The target is an MmcQ/YjbR family DNA-binding protein from Brevibacterium.

Target sequence: MDRDAVLAFVADEFSIEPDFSWMHHPDYAVLRHADTGKWFALVMDVPAEKLGLAGDAVHEVMNIKVDPDELDALLDGGGVLPAYHMHKGSWASVLLGDAEDALDAAEVQRLIRASFALTPGW

Starting minibinder sequence: GKTPKEVMDEIAEELWQYVRENFPEDLKEAKTVQGKLNAVKMALTIKVDSEYGFPLKDPAFQRAVDEMGLKILRERVLQ

A model of the two together, with the target as the first chain:
């Protein structure tokens, strides 16, 4: 799944539109619960070097909240990195789009649903 | 509820720990005072907005980020 597919899935699944109102990062898509405003995902473009990856590519990245008990397995499996700019014990960074070891669409969707459940609206 | 300033004042030490733990490379790579301030403010925005849901365009939120960002910069980053 690429960035656009993630945003479309979230719109279809949860009826949530991305928030692009971060003036200094207008391309960052904040995905938040409608009632509390708390984030369950952040979609951004990140240079490979900032992720500890080789090359000069810019990667589409989704930060999501993760179950700490699942985190080690996710990081070991490929396509998931330690959280960029978020707490590494409770968030992870998912490589989207054409990344070589990117997760398939079903797994990306599962992680989005899991993050949404871990960050409940009130 | 609590204002952005009230929240940031209450969790100021937690905000510094978040900056130190999650933005160390950003702080090291920034070669100017303004660059370091920008990294701190980005960290504060992510940490506070992700957990409290303040509108990103809210002037009160932006002012609280600016004020706490300068405080952390002076007291912790620049020593």
């Amino acid at each position: 799944m690429d960035r656009d597919a993630v945003l479309a899935f979230v719109a279809d699944e949860f009826s949530i539109e991305p928030d692009f109102s971060w003036m200094h990062h207008p391309d960052y898509a904040v995905l938040r619960h409608a009632d509390t405003g708390k984030w369950f995902a952040l979609v951004m473009d990140v240079p490979a070097e900032k992720l500890g990856l080789a090359g000069d590519a810019v990667h589409e990245v989704m930060n999501i909240k993760v179950d700490p008990d699942e985190l080690d397995a996710l990081l070991d499996g490929g396509g998931v990195l330690p959280a960029y700019h978020m707490h590494k014990g409770s968030w992870a960074s998912v490589l989207l789009g054409d990344a070589e070891d990117a997760l398939d669409a079903a797994e990306v969707q599962r992680l989005i649903r899991a993050s949404f459940a871990l960050t409940p609206g009130w | 509820g609590k204002t952005p300033k009230e929240v940031m004042d209450e969790i100021a030490e937690e905000l510094w720990q978040y900056v130190r733990e999650n933005f160390p490379e950003d702080l090291k790579e920034a070669k100017t005072v303004q660059g370091k301030l920008n990294a701190v403010k980005m960290a504060l925005t992510i940490k506070v907005d992700s957990e409290y849901g303040f509108p990103l365009k809210d002037p009160a939120f932006q002012r609280a980020v600016d004020e706490m960002g300068l405080k952390i910069l002076r007291e912790r980053v620049l020593q």

Every structure and binding effect described here was computed, not measured.

## Candidate 1: E29→L

In the model, E29→L appeared to leave the binder worse at binding the target. E29, in the binder's first helix, had formed a salt bridge with target K50, whereas leucine lay against target E49 and K50. A hydrocarbon side chain probably made a poor neighbor for these charged residues. The starting design remained the parent, the best design so far.

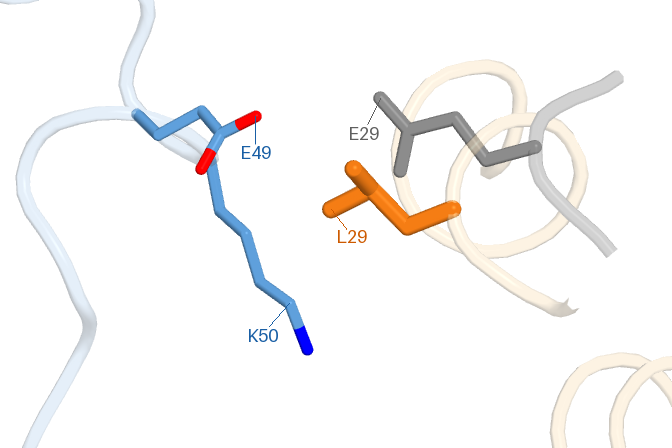
E29→L beside target E49 and K50, with the old side chain gray, the new one orange and target residues blue. Each close-up shows one of several predicted models, with close polar atoms joined by dashes; the description keeps to bonds found in a majority of the models.

## Candidate 2: T45→F

T45→F was predicted to hurt binding. Like threonine, phenylalanine at this site in the binder's second helix rested on target W22. However, binder D26 and M42 lost their packing on target H85, and binder K57 left target S21. The large ring may have shifted the binder without finding a new partner.

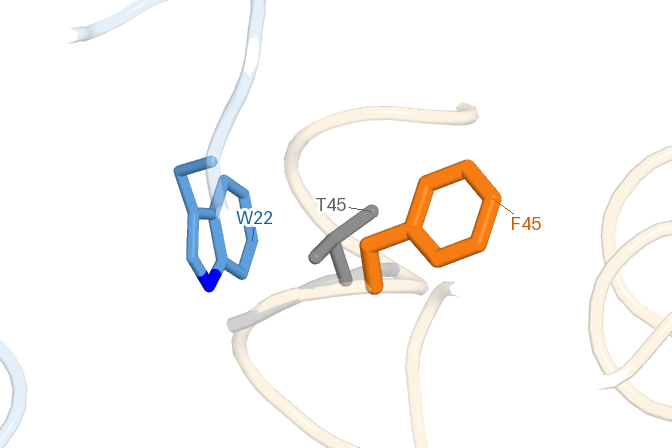
T45→F with target W22.

## Candidate 3: I46→L

Under I46→L, the modelled interface became much weaker. I46, in the binder's second helix, had nestled against target W22, W39 and M86; with leucine, the complex could not be modelled reliably. Since the two side chains are isomers, this hydrophobic patch seemed sensitive to shape.

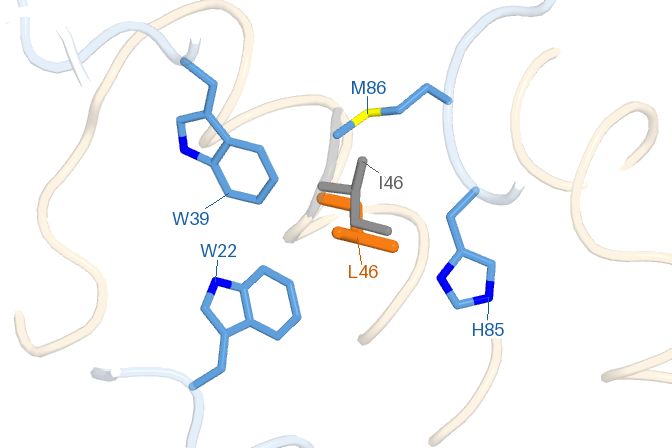
I46→L among target W22, W39, H85 and M86.

## Candidate 4: D49→T

Relative to the parent, D49→T reduced predicted binding. The aspartate, in the binder's second helix, had formed a salt bridge with target R32 and leaned on target W39. The variant's placement was too uncertain to reveal a cause, though threonine branches close to the backbone and may have fitted this helical site poorly.

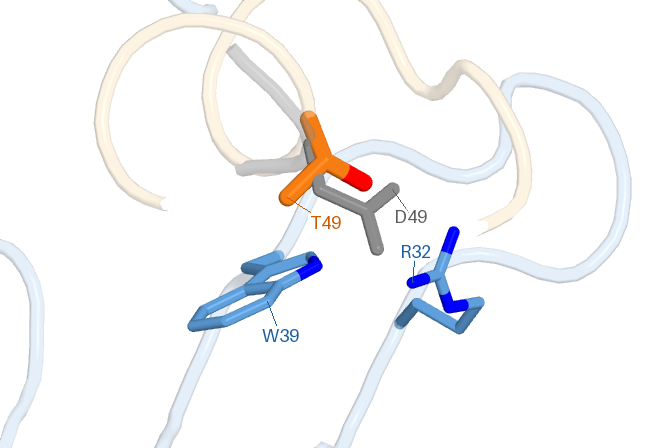
D49→T with target R32 and W39.

## Candidate 5: F23→V

The F23→V mutant looked like a step backward in the prediction. F23, in the binder's first helix, had rested against target H85, and the variant settled into no trustworthy binding arrangement. Valine, shorter and lacking a ring, probably could not offer the histidine the same surface.

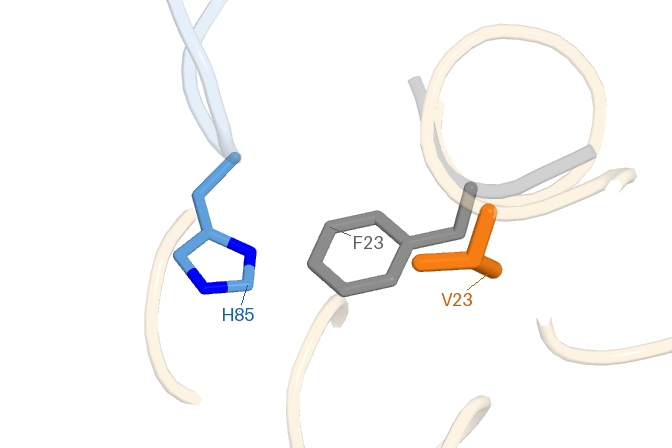
F23→V with target H85.

## Candidate 6: G53→H

For G53→H, the computed result was a large loss relative to the parent. This binder loop glycine had only grazed target R32, T36, G37 and K38, yet histidine left the binder without a dependable position. There may have been no room for a side chain, or the loop may have needed backbone angles that glycine adopts most easily.

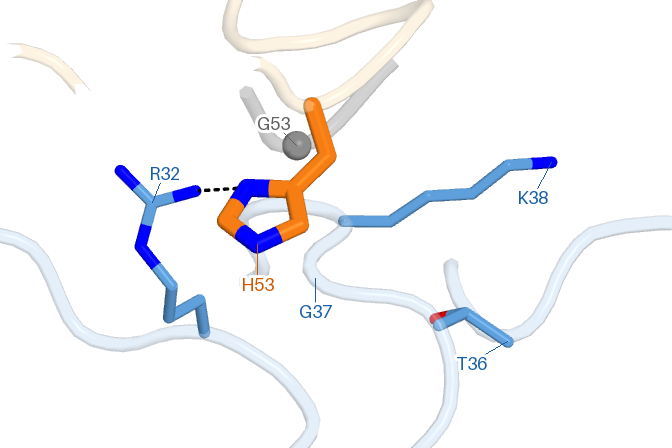
G53→H near target R32, T36, G37 and K38.

## Candidate 7: L56→I

L56→I appeared to leave the modelled binder worse at engaging the target. Both side chains, at this binder loop position, lay against target S21 and W22, so the contacts did not explain the loss. Leucine's shape may simply have fitted better.

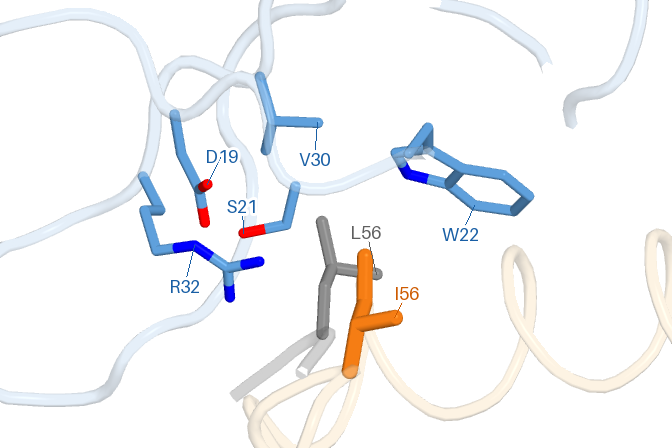
L56→I near target D19, S21, W22, V30 and R32.

## Candidate 8: L56→P

L56→P was expected to hurt binding. Proline kept leucine's contact with target W22 but no longer reached target S21. Binder Y18 gained packing on target M86, while binder D26 lost its packing on target H85 and binder M42 came off target W22. The compact, rigid residue may have reseated the loop and the helices with it.

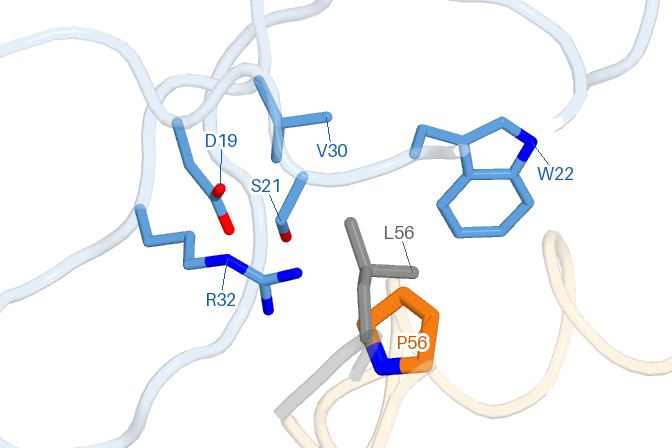
L56→P near target D19, S21, W22, V30 and R32.

## Candidate 9: D49→S

Under D49→S, the predicted interface became much stronger. Serine gave up the salt bridge with target R32, but stayed against target W39 and added a hydrogen bond to it. The backbone of binder G53 now hydrogen-bonded to R32, and binder L56 gained packing on W39.

A small, unbranched polar residue apparently let the neighboring loop settle onto the target, outweighing the lost charge pair. Threonine also carries a hydroxyl, so its extra methyl group was the likely obstacle earlier. This candidate became the parent.

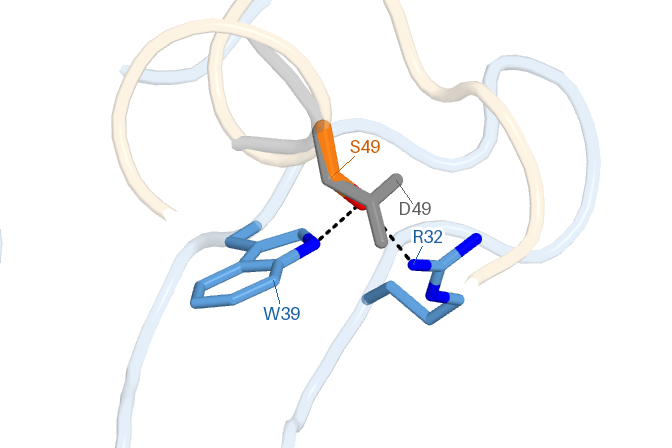
D49→S with target R32 and W39.

## Candidate 10: I46→M

Compared with the new parent, I46→M reduced computed binding. Methionine kept the contact with target W22, but traded target W39 and M86 for Y28 and H85. Binder L56 also lost its packing on W39. Together with the leucine result, this suggested that hydrophobicity alone could not replace isoleucine's fit.

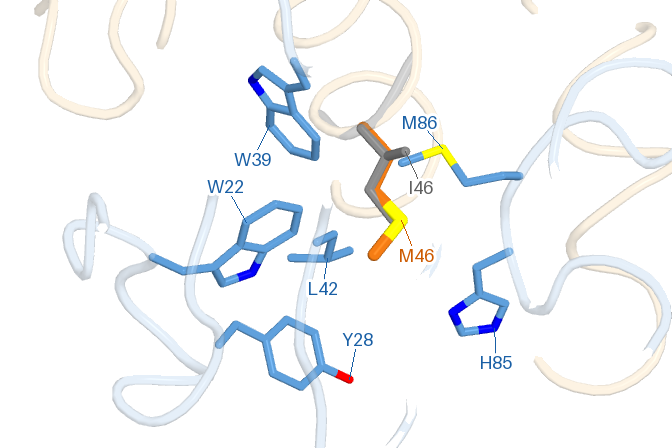
I46→M among target W22, Y28, W39, L42, H85 and M86.

## Candidate 11: E29→Q

E29→Q looked like a wash in the model. Binder E29 had paired with target K50 but also sat near the like charge of target E49, whereas glutamine only brushed K50. Removing an attraction and a repulsion together may have cancelled out, and glutamine, unlike leucine, kept the site polar. The parent retained E29.

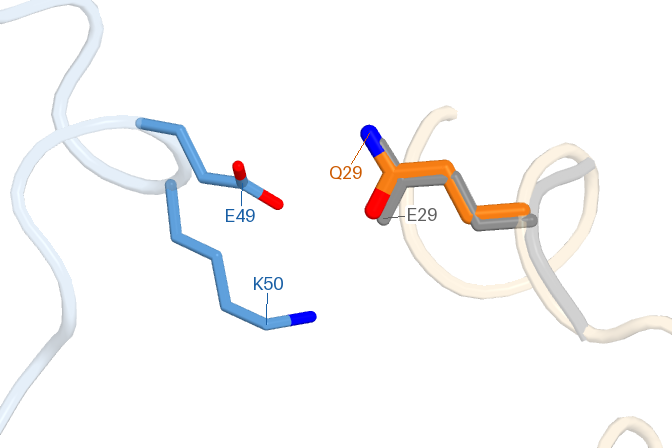
E29→Q beside target E49 and K50.

## Candidate 12: Y52→R

For Y52→R, the predicted result was a loss against the parent. The tyrosine, in the binder's second helix, had only skimmed target T36, and arginine did little more with T36 and K38. Binder I46 gained packing on target H85, but hydrogen bonds disappeared between binder Y18 and the H85 backbone and between the binder G53 backbone and target R32. The tyrosine may have helped position other residues.

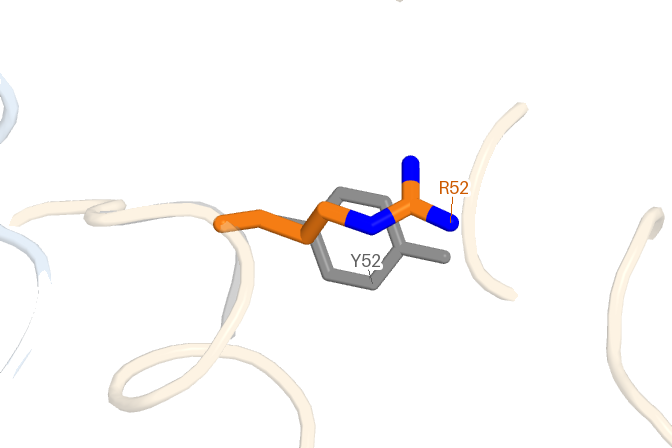
Y52→R, with no target residue close enough to be drawn.

## Candidate 13: D26→K

In the model, D26→K appeared to leave the binder a poorer partner for the target. D26, in the binder's first helix, had both packed against target H85 and hydrogen-bonded to it. Lysine, longer and oppositely charged, made only glancing contact with target Y84 and H85. New packing of binder N22 on target H87 and binder I46 on H85 apparently did not make up for the hydrogen bond.

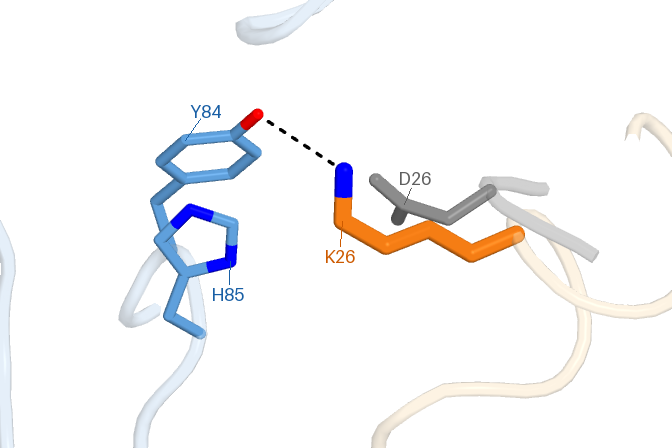
D26→K near target Y84 and H85.

## Candidate 14: D26→T

D26→T was predicted to hurt binding. Threonine held no lasting contact with the target, although binder I46 again picked up target H85. Neither a long cation nor a short hydroxyl had replaced the aspartate, which suggested that its carboxylate was well placed to bond with the histidine.

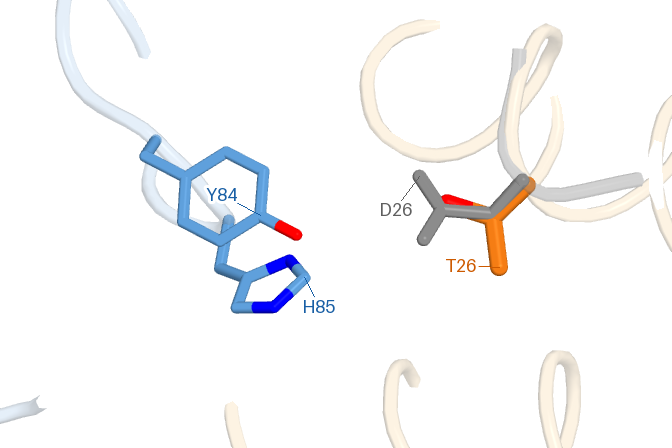
D26→T near target Y84 and H85.

## Candidate 15: G35→E

Under G35→E, the modelled interface became stronger. Neither residue at this position in the binder's second helix touched the target consistently, so the contacts offered no explanation. Glutamate favors helices more than glycine does and may have steadied the one carrying binder M42, I46 and S49. The change joined D49→S in the parent.

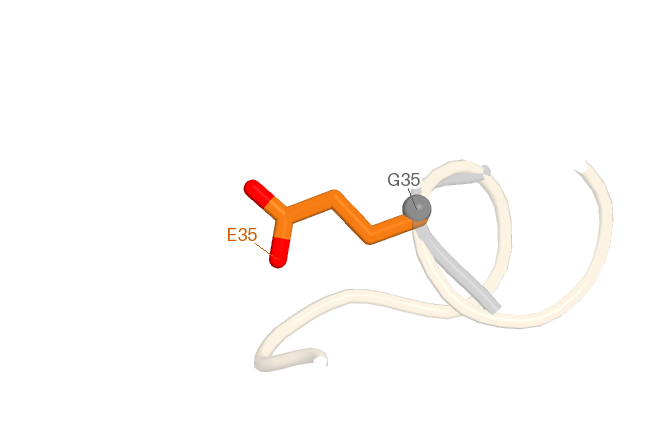
G35→E, with no target residue close enough to be drawn.

## Candidate 16: P24→G

Relative to that parent, P24→G improved predicted binding. Neither proline nor glycine at this site in the binder's first helix had persistent target contact, but nearby binder N22 began to pack against target H85. Removing proline's constraint may have let this stretch adjust around the histidine. The change was carried forward.

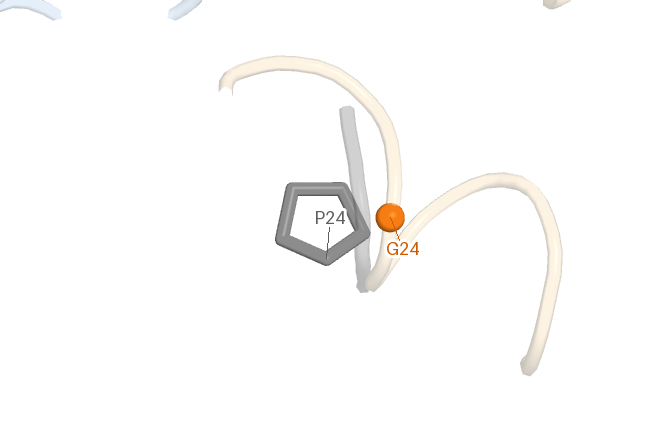
P24→G, with no target residue close enough to be drawn.

## Candidate 17: F54→Q

The F54→Q mutant looked like a large step backward in the prediction. This binder loop residue hydrogen-bonded to target R32 through its backbone both before and after, and binder S49 even gained a hydrogen bond to R32. The contacts thus left the loss unexplained, although the aromatic ring may have supported the loop from within the binder. The parent kept F54.

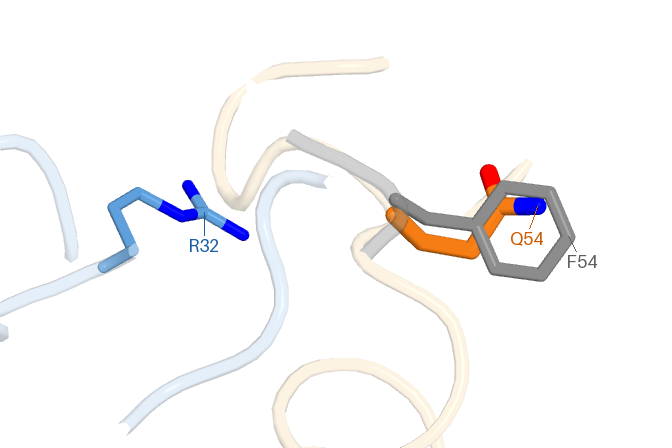
F54→Q with target R32.

## What the target favored

The best design carried P24→G + G35→E + D49→S. Its predicted binding was far better than that of the starting design, and its interface was modelled with confidence.

Final sequence: GKTPKEVMDEIAEELWQYVRENFGEDLKEAKTVQEKLNAVKMALTIKVSSEYGFPLKDPAFQRAVDEMGLKILRERVLQ

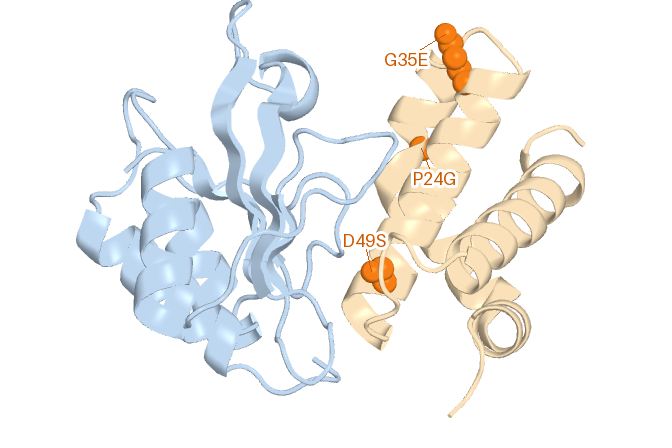
The final complex, with the target pale blue, the binder pale orange and the side chains that differ from the start as orange spheres.

The predictions favored closely fitted hydrophobic side chains against target W22, W39 and M86: isoleucine at binder position 46 and leucine at 56, flanked by M42 and the modestly sized T45. Target H85 was best served by an aromatic ring at binder 23 and aspartate at 26, with binder Y18 hydrogen-bonding to its backbone and binder N22 packed alongside.

Near target W39 and R32, the models preferred a small, unbranched serine at binder 49, with the backbone of binder S50 bonding to W39 and those of binder G53 and F54 to R32. Binder 29, facing target E49 and K50, did best when polar, charged or not. Away from the contact surface, glutamate at binder 35 and glycine at 24 were favored.

The predictions argued against adding bulk at binder 45 or 53, reshaping the side chains at 46 or 56, putting leucine at 29 or threonine at 49, and giving up the aspartate at 26 or the aromatic rings at 23, 52 and 54.